Student: The target is an MPN domain-containing protein from Bacillaceae, with this sequence: MKNDALNIPLSVYNEMVQHGLEELPYEACGILSGREKQVSTLWKLQNEKRARNSYFVSAQTVSAVLDEINGNGEKPIAIYHTHPTAKAAPSQIDIDCHPHSSIYMIIISYRQKIPVARCFFILEKSFRELLLKIE

The starting minibinder is: PPYLNGLSDEVKAYLEDKLAQLEALSTPSYENYLKRGEIYKEIYDRLEELIAKAKDPEYAKRLQFAKDVIFFQGLLSPDYSFDKNN

Predicted starting complex, target first:
């Protein structure tokens, strides 16, 4: 019941969705941090390449964000990325690139007029959906 | 790279070799995506093993940090952009 939900504050959720809107038609991504299944903080990642089918974030940028997360006494909980035109579901590449770990994946689709966000746990070339509980 | 600071010379050499292999496979293609995925899995599994064996909590944290940097960059790198309509 509660084990099937990732909790996200409304303000963080809105900022995450807004980030994806601002980056259209390009993909956006970021890291969510907090404690266990409670999100506290959004970390927007800037695509260091400006191409439609390419996204790059340097190890330096990732390292700096993870240092800040640790400095806040938090842990990374989830990544998010956006689908400008595809549905909110993990692709085969999402599944294949997400090795065994405790990090959740949020996918936000802008395919429809109202963005759709869904949360997944990916394990061993398989996945299950969790409730994204917005508070 | 600075995120490897504090790891043993052996672990640093291992990771630097794996990171060089990934760099050599940076051109987007299905074949390179699969090869990069195998290398990321090797790194992940090795670091998990080392973390489980680490007796010093601070060393374990440094291993975890390196794993997190490599893992998140791998998910946020050019091989992700190869995914079009699958």
């Amino acid at each position: 019941m509660k084990n099937d939900a990732l909790n996200i504050p409304l303000s963080v959720y809105n900022e995450m969705v807004q980030h994806g809107l601002e980056e259209l038609p390009y993909e956006a991504c970021g890291i969510l941090s907090g404690r266990e299944k409670q999100v506290s903080t959004l970390w927007k990642l800037q695509n260091e390449k400006r191409a439609r089918n390419s996204y790059f974030v340097s190890a330096q940028t990732v390292s700096a964000v993870l240092d800040e997360i640790n400095g806040n006494g938090e842990k990374p909980i989830a990544i998010y990325h956006t689908h400008p035109t595809a549905k909110a579901a993990p692709s085969q590449i999402d599944i294949d690139c997400h090795p065994h770990s405790s990090i959740y994946m949020i996918i936000i689709s802008y395919r429809q007029k109202i963005p759709v966000a869904r949360c997944f746990f990916i394990l061993e070339k398989s996945f299950r959906e969790l409730l994204l509980k917005i508070e | 790279p600075p995120y490897l600071n504090g790891l043993s010379d052996e672990v640093k050499a291992y990771l630097e070799d794996k990171l060089a292999q990934l760099e050599a496979l940076s051109t987007p293609s299905y074949e390179n995506y699969l090869k990069r995925g195998e290398i990321y899995k090797e790194i992940y599994d090795r670091l998990e093993e080392l973390i489980a064996k680490a007796k010093d909590p601070e060393y374990a944290k440094r291993l975890q940090f390196a794993k997190d940097v490599i893992f998140f960059q791998g998910l946020l790198s050019p091989d992700y952009s190869f995914d079009k309509n699958n």

Tutor: All the structures here, and every rise, fall or lack of change in binding, are computed estimates rather than measurements.

Student: What does Y44S+L76D do to the starting design?

Tutor: Predicted binding is reduced. The binder's L76, on its third helix, sits among the target's C29, L45, Y55 and V57 and makes a backbone hydrogen bond with V57. Aspartate gives this up and only grazes Y55 and F56, plausibly because a charge suits that greasy pocket poorly. On the second helix, S44 keeps tyrosine's hydrogen bond to the target's H100 backbone but loses the packing. Either mutation could contribute, and neither is kept.

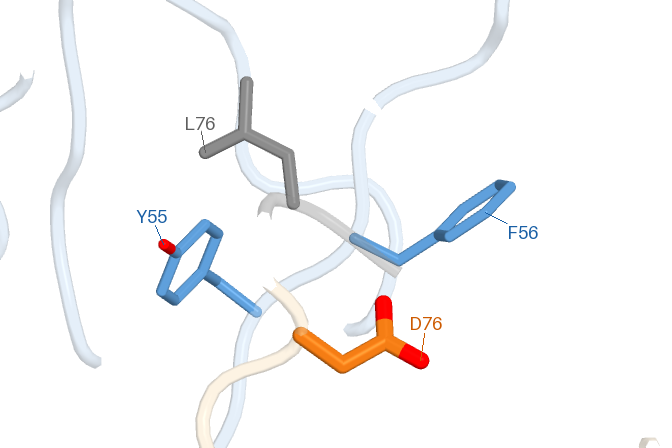
L76D near the target's Y55 and F56, with the old binder overlaid on the new pose, the old side chain gray, the new one orange and target residues blue. Here and below, any dashes link polar atoms that lie close in one sampled model; some don't hold up in repeat predictions, and the text doesn't count them.

Student: And Y33E+N86F?

Tutor: Computed binding is about unchanged. On the second helix, Y33 rests against the target's I93 and C97, whereas glutamate hardly reaches C97. At the binder's tail, F86 picks up the target's H83 and S91. The changes may offset each other, or both may matter little. The start remains the running best.

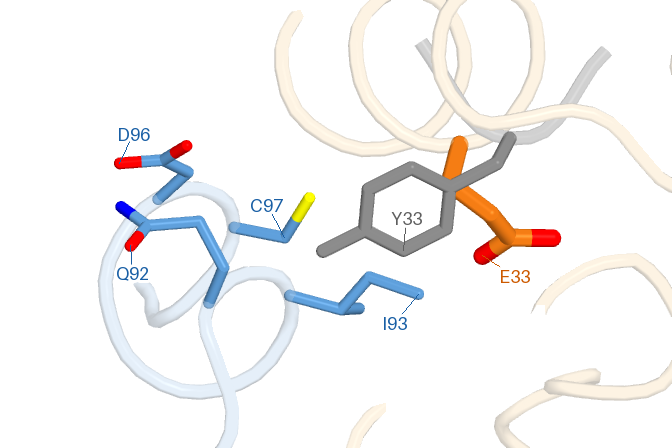
Y33E beside the target's Q92, I93, D96 and C97.

Student: What about L76K+D83E?

Tutor: Predicted binding is sharply reduced, so both are dropped. The complex has no reliable pose, leaving no new contacts to read. Burying lysine's charge in leucine's pocket seems a likelier cause than lengthening D83, a loop residue beside the target's I93, but that is an inference.

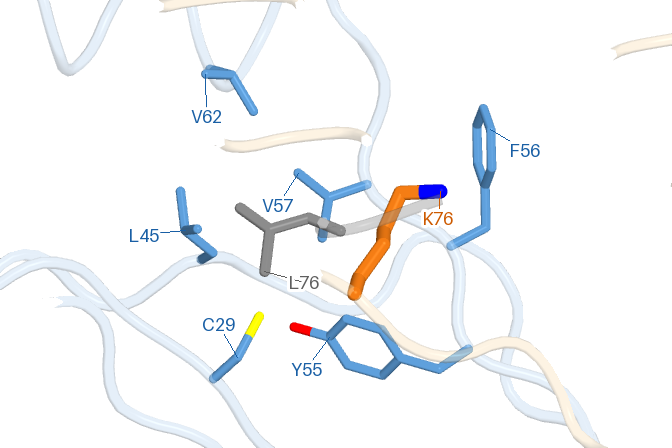
L76K with the target's C29, L45, Y55 and V57.

Student: How does L76F+P78S fare?

Tutor: It is level with the start by the score and is not adopted. F76 retains leucine's contacts and adds the target's I31 and I79, so the pocket appears to have room for a ring. Serine, on the binder's short strand, supplies the backbone NH that proline lacks and hydrogen-bonds to the target's Y55 backbone. More contacts bring no net gain here.

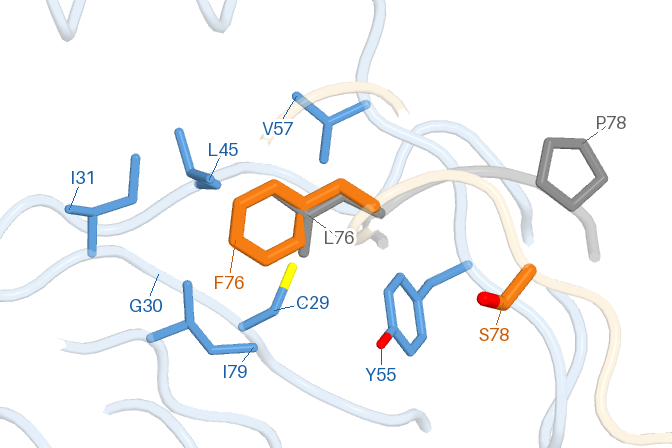
L76F+P78S among the target's I31, L45, Y55, V57 and I79.

Student: What happens with Y33H+L75F?

Tutor: Predicted binding is essentially unchanged, and the start stays. H33 holds the target's C97 but lets go of I93. On the third helix, F75 keeps leucine's contacts with the target's I79 and H98 and reaches M105, suggesting that a larger hydrophobic side chain fits.

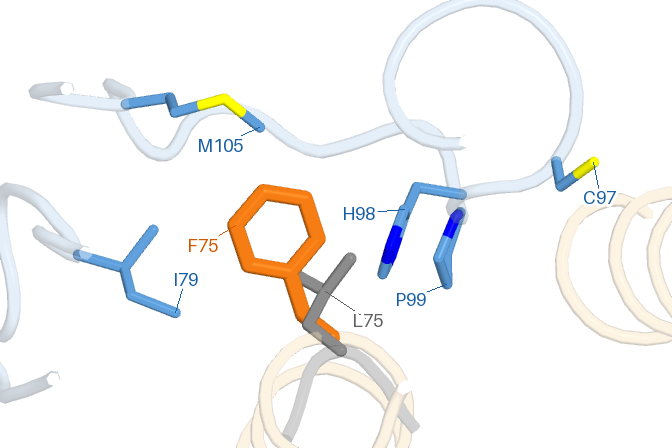
L75F near the target's I79, H98 and M105.

Student: And Y33F+Q73R+P78A?

Tutor: Computed binding goes down, so these are discarded. F33 preserves tyrosine's contacts, and A78 gains the backbone bond to the target's Y55. On the third helix, R73 still meets the target's A59 but loses S58, while the binder's Y44 stops packing against the target's H100. These modest shifts do not clearly explain the drop.

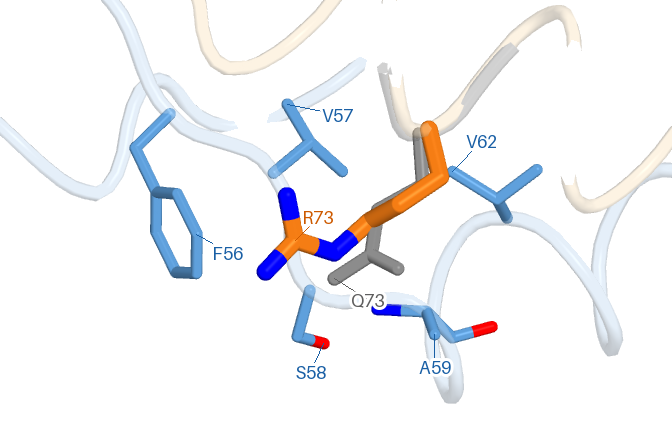
Q73R beside the target's V57, S58 and A59.

Student: What comes of L75P+N86G?

Tutor: This variant is far inferior by the score and is set aside. P75 keeps the target's I79 and gains a backbone hydrogen bond to Y55, but loses H98. G86 makes no lasting contact, though asparagine made little. Proline may distort the helix just ahead of the pocket residue L76, but the pair does not isolate that effect.

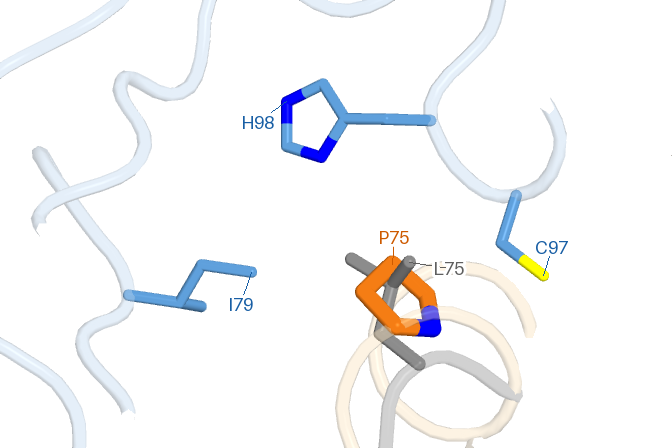
L75P with the target's I79, C97 and H98.

Student: How about D45F+P78T?

Tutor: Predicted binding is improved, making this the running best. The binder's D45, on the second helix, has no stable partner, whereas phenylalanine lies against the target's H100. T78 bonds to the target's Y55 backbone and also packs against that residue. The binder's Y30, L34 and Y40 gain contacts with the target's D96, C97 and P99, respectively. Serine and alanine make the same backbone bond in variants that bring no gain, so the added packing may matter, though neither mutation can take sole credit.

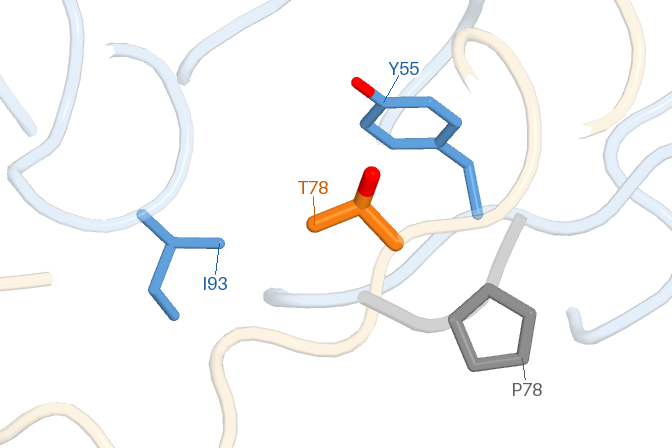
P78T near the target's Y55 and I93, with the old binder overlaid on the new pose.

Student: From there, what does T78K+Y80D+S81G do?

Tutor: Computed binding holds about steady, so the running best stands. K78 keeps the backbone bond, reaches the target's I93 and forms a salt bridge with D94. In the following loop, Y80D sacrifices the ring's contacts with the target's N53, Y55, I93 and D94 and puts a negative charge near D94. Position 81 only brushes the target's N53 either way. Gain and loss may cancel.

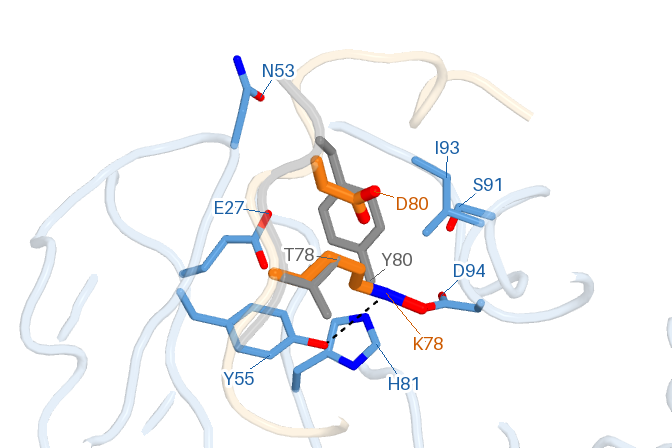
Y80D and T78K around the target's N53, Y55, I93 and D94.

Student: And E38L+L76M+N86D?

Tutor: Predicted binding is about unchanged, and none is carried forward. L38 gives the second helix a new contact with the target's C97, and D86 forms a salt bridge with the target's R111. Methionine fills the pocket much as leucine does, though without the backbone bond to the target's V57. Meanwhile the binder's Y30 and Y33 lose the target's D96 and I93, perhaps offsetting the additions.

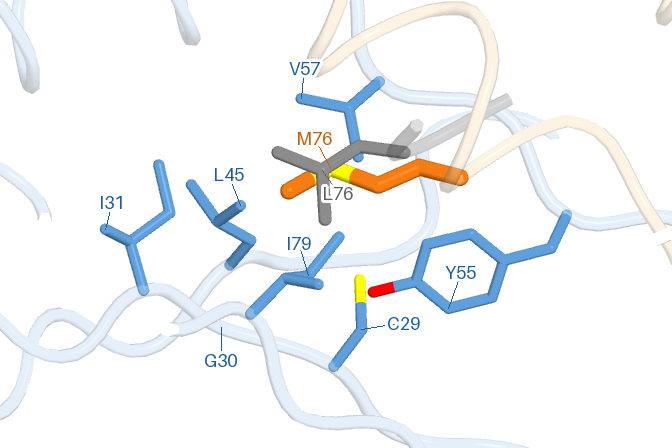
L76M among the target's C29, I31, L45, V57 and I79.

Student: What is the result of F71I+G74E?

Tutor: Computed binding goes up, and this becomes the running best. Both positions are on the third helix. F71 only skims the target's P99 and H100, and G74 has no steady contact, whereas I71 and E74 both settle against P99. A snugger fit around that proline's nonpolar ring may help, as may replacing a flexible glycine in a helix. The gain comes although the binder's L76 loses its backbone bond to the target's V57.

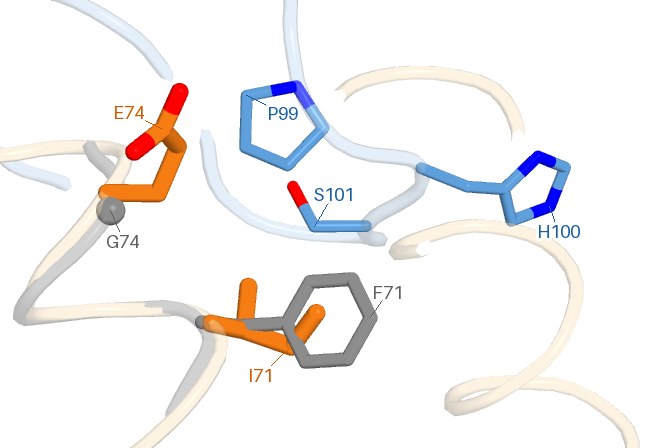
F71I+G74E beside the target's P99, H100 and S101.

Student: What about E74P+Y80W?

Tutor: The variant ties with the running best by the score and is not kept. P74 still touches the target's P99, so glutamate's charge looks dispensable. W80 retains the backbone bond and packing with the target's N53 but loses S91, I93 and the hydrogen bond to D94. The contacts do not explain why this costs so little.

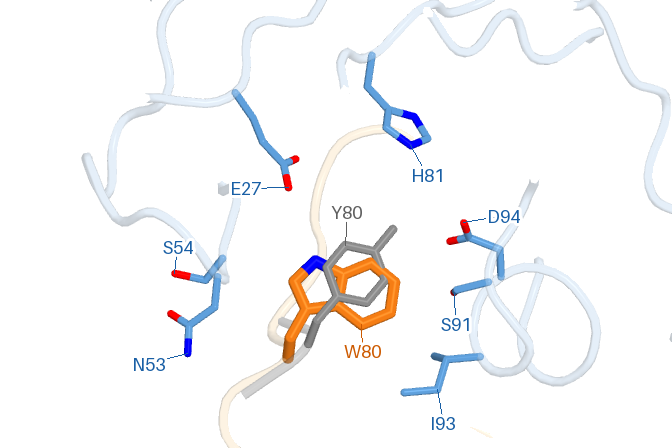
Y80W near the target's N53, S91, I93 and D94.

Student: And Y40A+F72I+T78K?

Tutor: Predicted binding is improved, giving a new running best. A40 still meets the target's P99 despite its smaller size. On the third helix, I72 keeps phenylalanine's contacts with the target's I31, L66, P76 and I103, trading I79 for V62, so it remains well matched to a nonpolar patch. K78 adds packing against the target's Y55 and I93, and the binder's L76 regains its backbone bond to the target's V57. T78K also appears in an earlier neutral variant, so its share is uncertain.

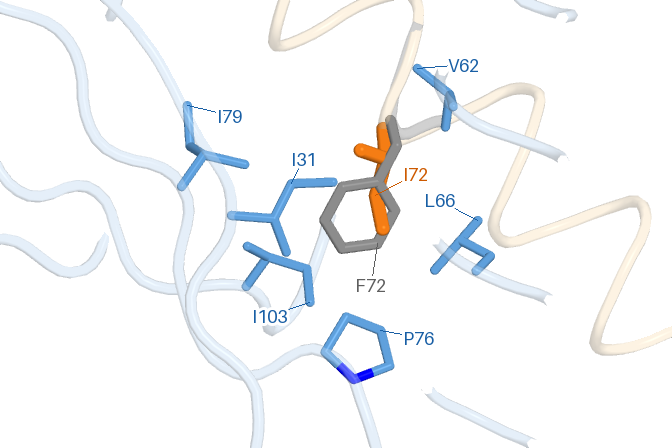
F72I among the target's I31, V62, L66, P76 and I103.

Student: How does Y44R+I72T+D83K turn out?

Tutor: Computed binding goes down, and all three are dropped. Of isoleucine's partners, T72 keeps only the target's V62, probably being too small and polar for the patch. R44 hydrogen-bonds to the backbone of the target's P99 and H100, but both it and the binder's F45 cease packing against H100. K83, like aspartate, makes only glancing contact. Lost packing is a plausible cause.

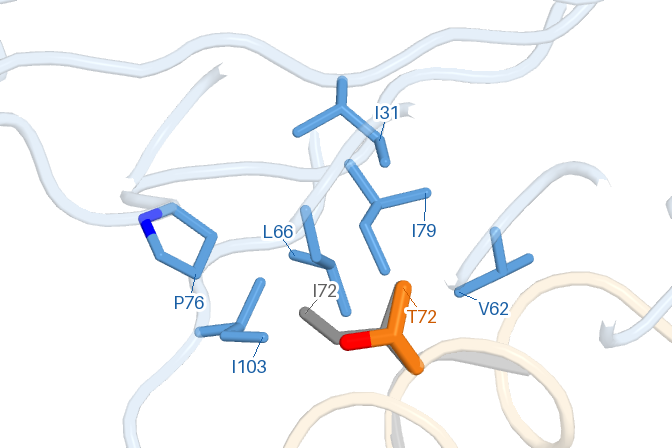
I72T with the target's I31, V62, L66, P76 and I103.

Student: What does F65W+L76Q do?

Tutor: Predicted binding is greatly reduced, so the running best stays. On the third helix, F65 spans the target's S63, L66 and D67, while tryptophan touches only L66. Q76 hydrogen-bonds to the target's G30 backbone and meets L45 and Y55, but leaves C29, I31 and I79. The binder's D79 also loses its salt bridge to the target's K49. A polar group again seems ill suited to the pocket, although tryptophan may share the blame.

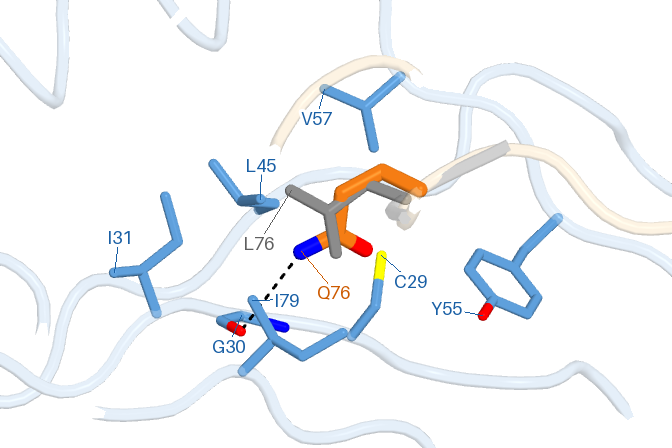
L76Q among the target's C29, G30, I31, Y55 and I79.

Student: And L76F+N86T?

Tutor: Computed binding hardly moves, and neither is adopted. F76 adds the target's G30, L45 and Y55 to leucine's contacts, while the binder's I72 loses the target's I31, perhaps because the two side chains compete for space. T86 stays as peripheral as asparagine.

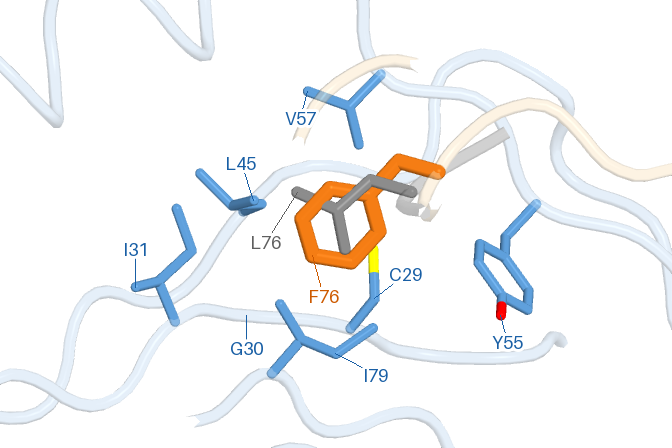
L76F with the target's G30, I31, L45, Y55 and V57.

Student: What happens with L34E+L76I+S77I?

Tutor: Predicted binding is about unchanged, leaving the running best in place. On the second helix, L34E exchanges packing against the target's C97 for a salt bridge with K125. I76 keeps the target's C29 and V57 and swaps I31 and I79 for L45 and Y55, so it still offers the pocket a hydrocarbon. I77 leans on the target's F56 just as serine does.

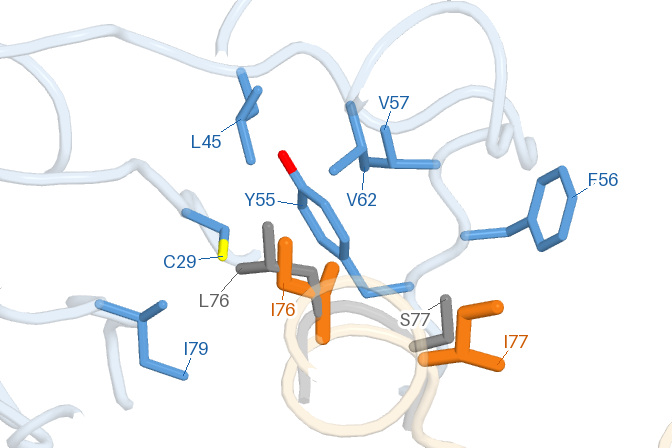
L76I+S77I near the target's C29, L45, Y55, F56 and V57.

Student: How about Y44F+K78R?

Tutor: It is on a par by the score and is not taken forward. F44 lies against the target's H100 as tyrosine does, suggesting that the ring matters more than the hydroxyl. R78 keeps its hold on the target's Y55 and trades I93 for a hydrogen bond to the C97 backbone.

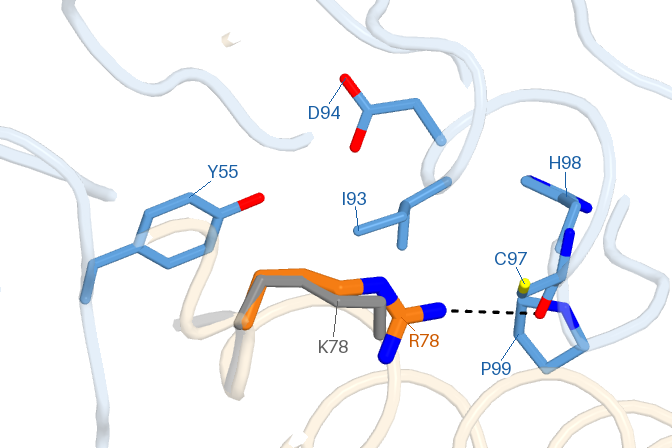
K78R beside the target's Y55, I93 and C97.

Student: Which design is best overall?

Tutor: The one produced by Y40A+F72I+T78K. Relative to the start it carries Y40A+D45F+F71I+F72I+G74E+P78K. Its predicted binding is greatly improved, and its interface is modelled with confidence.

Its sequence is: PPYLNGLSDEVKAYLEDKLAQLEALSTPSYENYLKRGEIAKEIYFRLEELIAKAKDPEYAKRLQFAKDVIIIQELLSKDYSFDKNN

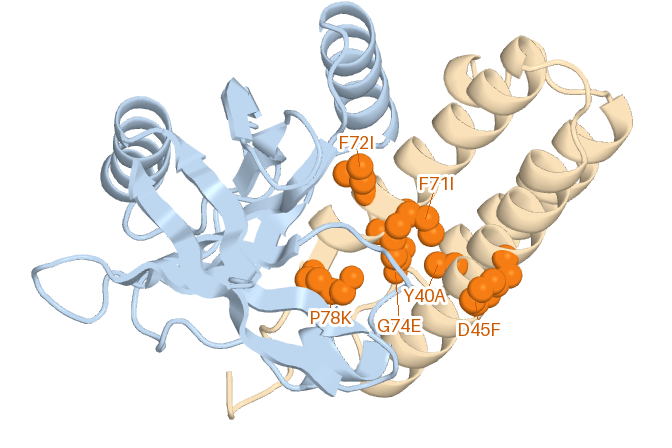
The whole final complex, with the target pale blue, the binder pale orange and side chains that differ from the start as orange spheres.

Student: So what does this target want from a binder?

Tutor: The predictions favor a hydrophobic core on the binder's third helix. Position 76 fills the pocket around the target's C29, I31, V57 and I79, where leucine, phenylalanine, methionine and isoleucine are all tolerated. Position 72 suits isoleucine or phenylalanine against the target's I31, L66 and I103. Leucine or phenylalanine fits at 75, and F65 and V69 cover the target's helix at S63 and L66.

They also favor enclosing the target's P99 and H100, with the binder's I71 and E74 against the proline and aromatic rings at 44 and 45 against the histidine. The binder's strand and following loop pair with the target's Y55 and N53 through backbone bonds at 78 and 80, with threonine, lysine or arginine suiting 78. Binder positions 33, 80 and 86 appear more forgiving.

What to avoid is inferred from combined mutations: charged or polar side chains at 76, threonine at 72, proline at 75, and possibly tryptophan at 65, arginine at 73 or loss of the ring at 44. Extra hydrogen bonds and salt bridges do not by themselves promise better predicted binding.